Antibody Fv substitutions against a DUF4258 domain-containing protein

The target is a bacterial DUF4258 domain-containing protein: MKRIYYTPHLELRLELREIPYNLPKNIYQTSKERYFDTETRKLIAVKLVKYKNKIRELTIIYEETEKEIKLITIHPLKIYQKISRIKSGRWQKL

The starting Fv, numbered sequentially along its heavy (H:) and light (L:) chains, is: VH: QVQLVQSGAEVKKPGSSVKVSCKASGGTSKNYFIHWVRQAPGQGLEWMGIIFLPDGESYYNQRFKGRVTITADESTSTAYMELSSLRSEDTAVYYCARQDNDSPIFHVLDVWGQGTLVTVSS VL: DIVMTQTPLSLSVTPGQPASISCRSSQSILDFDGIDRLHWYLQKPGQSPQLLIYEVSNRASGVPDRFSGSGSGTDFTLKISRVEAEDVGVYYCMQLKRVKATFGQGTKLEIK

Modelled complex:
């Protein structure tokens, strides 16, 4: 299995926004909705999760090599943003 | 080769504020953090806080809550630390130090500024 | 907060003899990627701290191979196989597991 690690910026964001530390890894490992972002050339995993008693769609931005998975950032995903990026072809379904 | 160059020494009165600058040069990436660490005379190193250069997100040591503000100007690759309501205990050398965000995890302070002596005396 | 405790706080060593410095953390600094986030710094007299060893055992660029690091979990050690005059200064361990750095108290190394 490839090694999964967080960038320091992802760690700072988890601390500042009080996101459970294992949540980005869990989203990456269990997401069934993935894209390639043609503008940034990064990979995207999306999942509906329960966080602080709210159901939210969260996005993990990541990179993948032969040996490693680098989780770069996490943010909420608004439905209009997702639709726009798919329709424009910026996000290509994997 | 990255270098961090800090502003010069300052002498301050109790109750005033000080703002120390830390300019990075010689690098190609701006994808890094600046940490601030101080060292009182004859004492060890004390972490004060962190800022991410690209977006200005910051996090502070609770011991300084309300007295420290860390800011950054990405366009000049410069971070600033401002400490307010100065006391004689705040006399120290203030260091900035870099943490890279590009490499596959060192979680380390790899480059340090030369330090800025701040003296607080009445 | 993760507290880092160094022993001894002071060392006086005859040139050519070995030295050993211990660093203990109040809780595990092993990250979920299997890497202990423990680093060593040397502050020579009148200078800024400089990186010596990162992630327990990796020497920073330009650091002589007489310096070595070991340990895991909560217990870590810096060793100098043969102390030289240029090695004088204060040695700090530091953890940076999650955002907030914390330092050991420092170990002052002197030559007898």
């Amino acid at each position: 299995m490839k090694r999964i690690y967080y960038t320091p910026h992802l760690e700072l964001r988890l601390e500042l926004r009080e996101i459970p530390y294992n949540l980005p890894k869990n989203i990456y490992q269990t997401s069934k909705e993935r894209y390639f972002d043609t503008e940034t050339r990064k990979l995207i995993a999306v999942k509906l999760v329960k966080y602080k008693n709210k159901i939210r769609e969260l996005t993990i931005i990541y990179e993948e090599t032969e040996k490693e998975i680098k989780l770069i950032t996490i943010h909420p995903l608004k439905i209009y943003q997702k639709i726009s990026r798919i329709k424009s072809g910026r996000w290509q379904k994997l | 080769q990255v270098q961090l160059v800090q502003s010069g020494a300052e002498v301050k009165k109790p109750g005033s504020s000080v703002k120390v600058s830390c300019k990075a040069s010689g690098g190609t990436s701006k994808n890094y953090f600046i940490h601030w660490v101080r060292q009182a005379p004859g004492q060890g190193l004390e972490w004060m806080g962190i800022i991410f250069l690209p977006d200005g997100e910051s996090y502070y040591n609770q011991r300084f809550k309300g007295r420290v503000t860390i800011t950054a100007d990405e366009s000049t690759s410069t971070a600033y630390m401002e400490l307010s309501s100065l006391r004689s205990e705040d006399t120290a050398v203030y260091y900035c130090a870099r943490q890279d965000n590009d490499s596959p995890i060192f979680h380390v302070l790899d480059v340090w500024g030369q330090g800025t002596l701040v003296t607080v005396s009445s | 907060d993760i507290v880092m405790t160094q022993t001894p706080l002071s060392l006086s060593v005859t040139p050519g003899q070995p030295a050993s410095i211990s660093c203990r953390s109040s809780q595990s600094i092993l990250d979920f990627d299997g890497i202990d986030r423990l680093h060593w710094y040397l502050q020579k007299p009148g200078q800024s701290p400089q990186l010596l060893i990162y992630e327990v055992s990796n020497r920073a660029s330009g650091v002589p191979d007489r310096f070595s690091g070991s340990g895991s979990g909560t217990d870590f050690t810096l060793k100098i196989s043969r102390v030289e005059a240029e090695d004088v200064g204060v040695y700090y361990c530091m953890q940076l597991k999650r955002v907030k750095a914390t330092f050991g108290q420092g170990t002052k190394l002197e030559i007898k």

Every structure and change in binding described here is a computational prediction, and none is measured.

The first round puts aspartate in place of H:Phe52 and histidine in place of H:Tyr59, both in CDR-H2. Against the target, this variant is predicted to perform far worse than the starting design. H:Phe52 lies against the target's His9, while H:Tyr59 touches Leu16 and hydrogen-bonds to Glu15 (target residues carry no prefix). The variant cannot be placed reliably, so lost aromatic packing on this helix is only a possible cause.

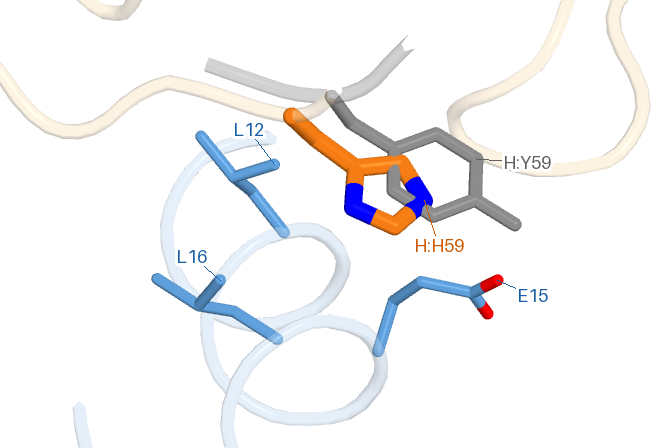
Histidine in place of H:Tyr59, with the old side chain gray, the new one orange, and target Leu12, Glu15 and Leu16 blue. Only one of the repeated predictions is pictured each time, with dashes for its possible hydrogen bonds; the text follows the consensus of the predictions, so the two can differ.

With phenylalanine in place of L:Lys97 in CDR-L3, predicted binding is better than that of the starting design, and this becomes the running best. Both side chains merely graze Glu11, so the contacts do not explain the gain.

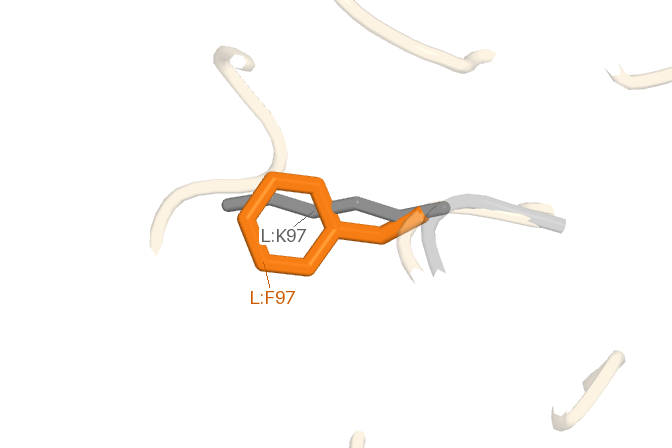
Phenylalanine in place of L:Lys97, with no target residue near enough to draw.

Introducing tryptophan in place of H:Gln99 in CDR-H3 decreases the predicted affinity. Either residue rests against Pro8. The indole adds bulk without finding another partner, and may fit poorly among its present neighbours. Glutamine stays.

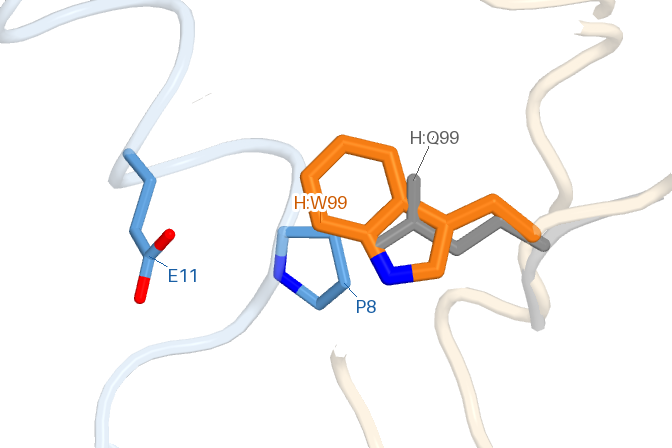
Tryptophan in place of H:Gln99, beside target Pro8 and Glu11.

Once lysine stands in place of L:Val99 in CDR-L3, the modelled interaction weakens. Valine sits against Glu11 and Leu12. Lysine keeps Leu12 and forms a salt bridge with Glu15, but H:Tyr59 loses its hold on that glutamate and L:Phe32 leaves Ile4. The new charge pair apparently does not repay the disturbance, and valine is retained.

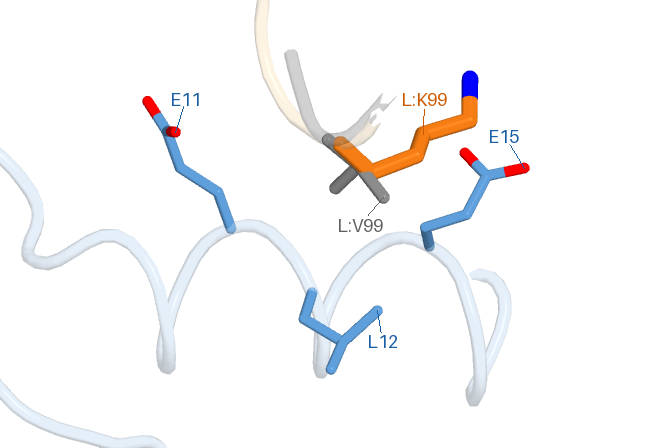
Lysine in place of L:Val99, with target Glu11, Leu12 and Glu15.

The variant with threonine in place of H:Asp102 in CDR-H3 and arginine in place of L:Lys100 in CDR-L3 is predicted to perform on par with the running best. Glancing contacts become a hydrogen bond from the H:Thr102 backbone to Lys70 and a salt bridge from L:Arg100 to Glu15. Such polar pairs may only just repay the cost of shedding water. Neither substitution is kept.

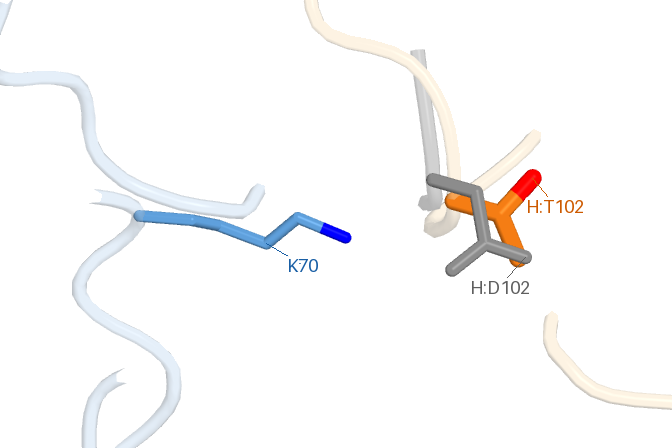
Threonine in place of H:Asp102, with target Lys70.

With leucine in place of both H:Ser103 in CDR-H3 and L:Phe97, computed binding is worse than that of the running best, and the pair is dropped. Neither residue at H:103 has a lasting target contact, and both at L:97 only brush Glu11, leaving the loss unexplained.

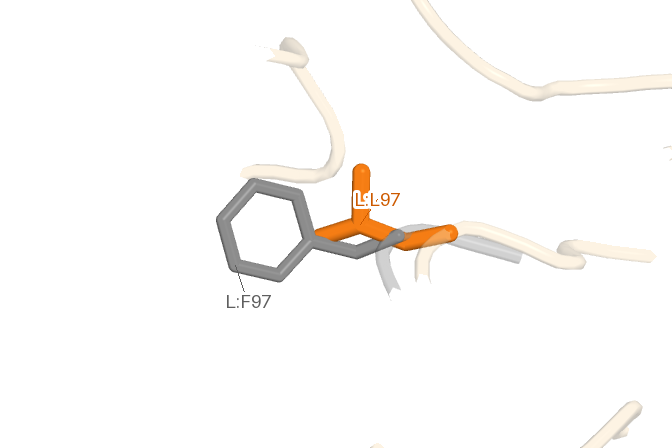
Leucine in place of L:Phe97, with no target residue close enough to show.

Introducing tyrosine in place of H:Phe52 and valine in place of L:Phe32 in CDR-L1 increases the predicted affinity, and both are carried forward. Tyrosine preserves the ring contact with His9. Valine gives up Ile4 and Tyr5, stays against Tyr6 and Tyr21, and hydrogen-bonds through its backbone to Lys25. L:Phe97 now meets Tyr21, L:Arg98 pairs with Glu15, and L:Val99 touches Glu15 too. Meanwhile, H:Asp55 and H:Glu57 lose hydrogen bonds to His9, and H:Tyr59 loses its bond to Glu15. The smaller valine may let the light chain settle closer, though the effects of the two substitutions cannot be separated.

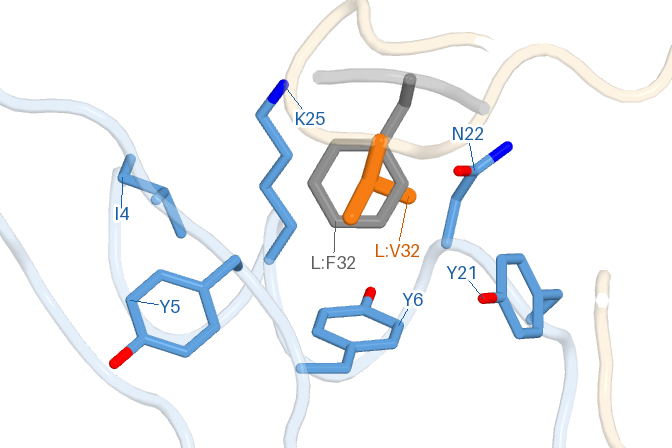
Valine in place of L:Phe32, among target Ile4, Tyr5, Tyr6, Tyr21, Asn22 and Lys25.

Once CDR-H3 carries tryptophan in place of H:Asp100 and isoleucine in place of H:Asn101, the modelled interaction weakens. The aspartate only skims Pro8, and tryptophan finds no stable partner. Isoleucine reaches Pro8, but its side chain cannot reproduce asparagine's hydrogen bond to the His9 backbone. That loss plausibly contributes, despite added packing of H:Tyr59 against Leu16 and L:Val32 against Lys25. The running best stands.

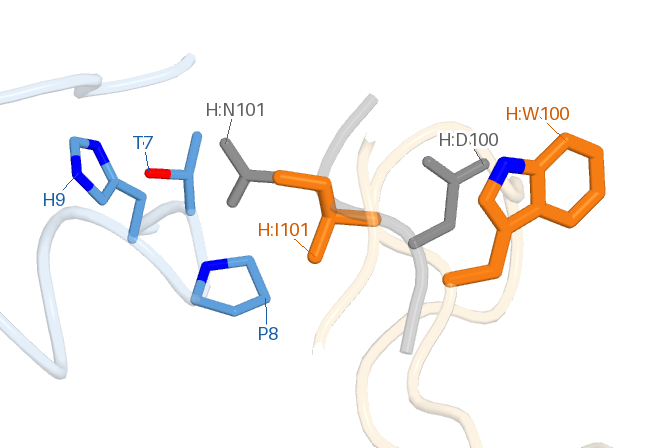
Isoleucine in place of H:Asn101 and tryptophan in place of H:Asp100, with target Thr7, Pro8 and His9.

The next round combines leucine in place of H:Phe33 in CDR-H1 with tryptophan in place of H:Gln99. This variant is predicted to outperform the running best, and replaces it. Leucine keeps Pro8 and Leu12 but releases His9, while tryptophan spans Pro8 and Glu11. H:Glu57 regains its hydrogen bond to His9, and H:Tyr59 settles against Glu15 and Leu16. Since tryptophan alone was unfavourable earlier, context evidently matters. Both positions border Pro8, so a smaller H:33 may make room for the indole, although H:Tyr52 and L:Val32 have also arrived since, and leucine is not tested alone.

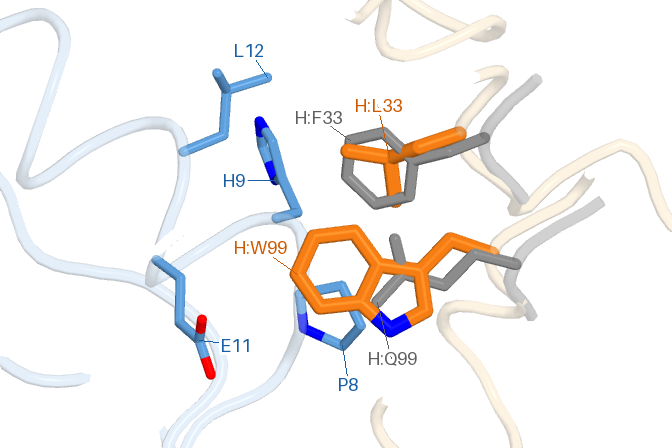
Leucine in place of H:Phe33 and tryptophan in place of H:Gln99, with target Pro8, His9, Glu11 and Leu12.

With leucine in place of L:Phe97, now by itself, predicted binding is worse than that of the running best. The phenyl ring lies against Tyr21, whereas leucine holds no persistent contact. L:Asp31 also loses its packing with Tyr21, H:Tyr59 leaves Leu12, and H:His107 loses its hydrogen bond to Glu11; new polar links to Glu11 and Glu15 do not compensate. Phenylalanine stays. It was favoured even before it reached Tyr21, so it may also help shape the loop.

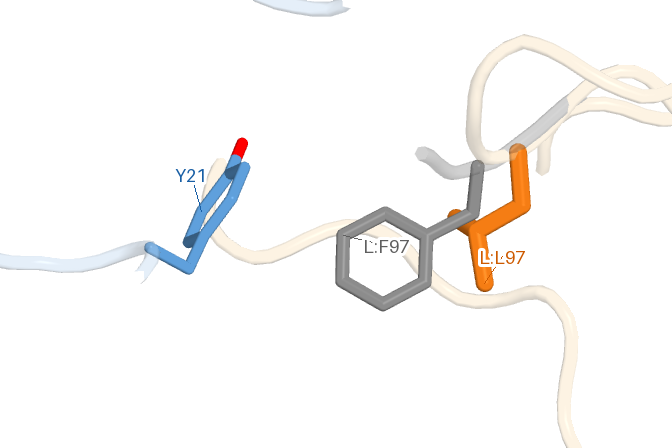
Leucine in place of L:Phe97, with target Tyr21.

Introducing methionine in place of H:Glu57 in CDR-H2 and tryptophan in place of L:Arg98 in CDR-L3 decreases the computed affinity. Methionine keeps Leu16 but forfeits the His9 hydrogen bond and the salt bridges to Arg13 and Arg17, and H:Asp55 loses Arg13 as well. Tryptophan spreads over Glu11, Leu14, Glu15 and Tyr21 but cannot replace arginine's salt bridge to Glu15. Losing charge pairs on both chains may outweigh the extra packing. Neither is kept.

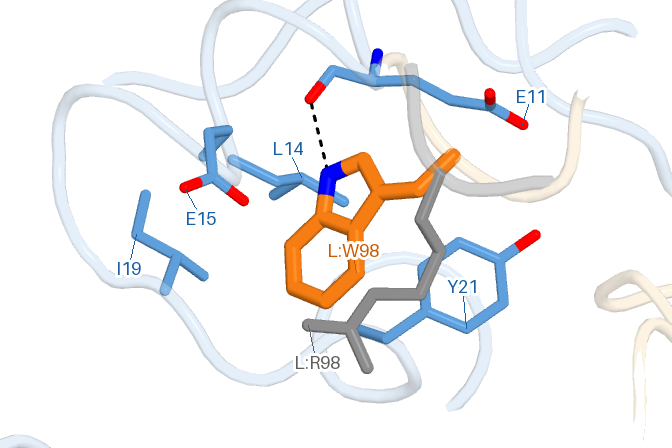
Tryptophan in place of L:Arg98, with target Glu11, Leu14, Glu15, Ile19 and Tyr21.

Once tyrosine is introduced in place of H:Glu57, the modelled interaction persists at about the same strength, and glutamate stays. Like methionine, tyrosine keeps Leu16 while the same links to His9, Arg13 and Arg17 disappear; elsewhere, H:Pro104 gains Tyr5. Those salt bridges therefore look replaceable. This casts suspicion on the L:Arg98 substitution in the previous round, though tyrosine may simply compensate better than methionine.

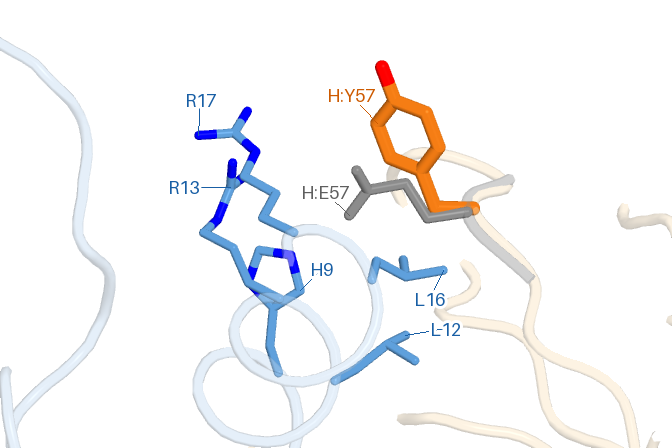
Tyrosine in place of H:Glu57, with target His9, Leu12, Arg13, Leu16 and Arg17.

The variant with serine in place of both H:Asp55 in CDR-H2 and H:Asp102 is predicted to match the running best, and is not adopted. H:Ser55 gives up the Arg13 salt bridge and just grazes His9, while H:Ser102 turns a faint contact with Lys70 into a backbone hydrogen bond. H:Pro104 gains Tyr5, but H:Glu57 loses its bridge to Arg17 and H:His107 its bond to Glu11. These changes may be individually small, or may cancel.

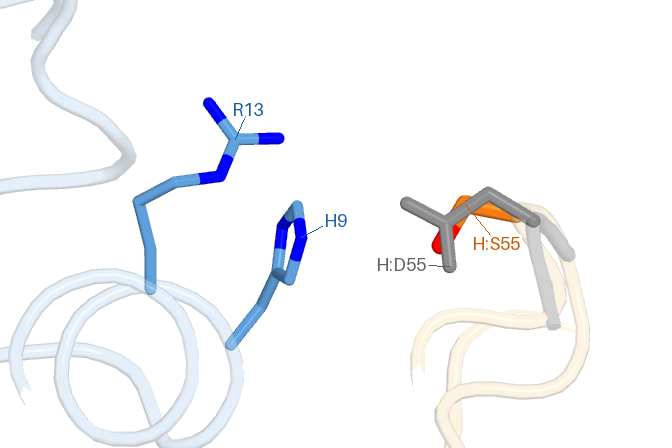
Serine in place of H:Asp55, with target His9 and Arg13.

With asparagine in place of L:Val99, predicted binding is far worse than that of the running best. Valine fits against Glu11, Leu12 and Glu15. Asparagine still touches the first two and hydrogen-bonds to the Glu11 backbone, but H:Leu33 and H:Tyr59 both lose Leu12, and L:Arg98 loses its packing with Glu15. Together with the lysine result, this suggests that a compact nonpolar residue here supports the fit of both chains around the helix. Valine remains.

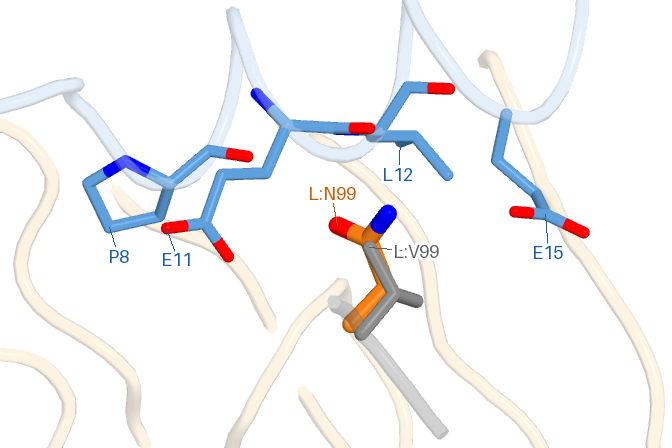
Asparagine in place of L:Val99, with target Pro8, Glu11, Leu12 and Glu15.

Introducing alanine in place of L:Asp31 in CDR-L1 leaves the predicted affinity essentially unchanged. It removes a negative charge near Glu11, but also the hydrogen bond and most of the packing with Tyr21. L:Val32 gains Tyr5 and a backbone bond to Tyr21, the H:Asp102 backbone bonds to Lys70, and H:His107 loses its bond to Glu11. Relief of repulsion may roughly balance the losses, and aspartate stays.

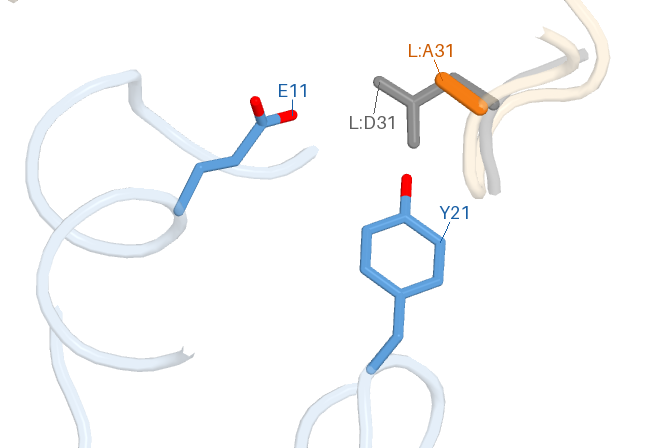
Alanine in place of L:Asp31, with target Glu11 and Tyr21.

The best design overall carries H:Leu33, H:Tyr52, H:Trp99, L:Val32 and L:Phe97. It has a confidently modelled interface and is predicted to bind far better than the start: VH: QVQLVQSGAEVKKPGSSVKVSCKASGGTSKNYLIHWVRQAPGQGLEWMGIIYLPDGESYYNQRFKGRVTITADESTSTAYMELSSLRSEDTAVYYCARWDNDSPIFHVLDVWGQGTLVTVSS VL: DIVMTQTPLSLSVTPGQPASISCRSSQSILDVDGIDRLHWYLQKPGQSPQLLIYEVSNRASGVPDRFSGSGSGTDFTLKISRVEAEDVGVYYCMQLFRVKATFGQGTKLEIK

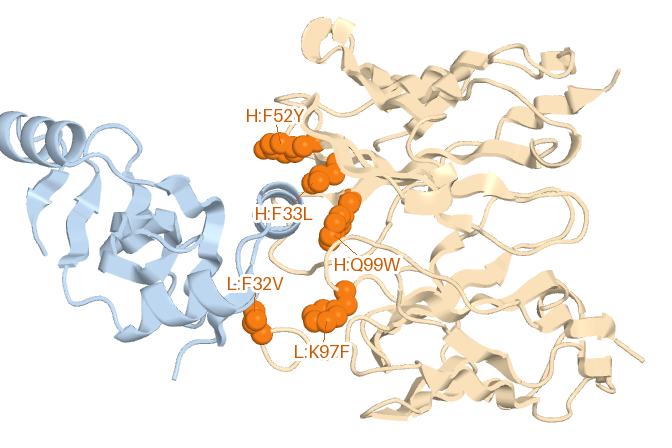
The whole final complex, with the target pale blue, the binder pale orange, and side chains that differ from the start as orange spheres.

The predictions favour a binder that fits closely along the target helix from Pro8 to Leu16 and also covers Tyr6 and Tyr21. The clearest preferences, each isolated by single substitutions, are compact, nonpolar valine at L:99 and an aromatic ring at L:97. Leucine at H:33 with tryptophan at H:99, and tyrosine at H:52 with valine at L:32, are favoured as pairs. H:Tyr59 on the helix, H:Asn101 at the His9 backbone and L:Arg98 opposite Glu15 look worth preserving, though that evidence also comes from paired substitutions. The acidic residues at H:55, H:57, H:102 and L:31 appear more negotiable.

The predictions disfavour polar or charged residues at L:99, leucine at L:97, the combination of aspartate at H:52 with histidine at H:59, and tryptophan at H:99 without its accompanying substitutions. An added salt bridge or hydrogen bond offers little expected benefit when it costs the surrounding packing.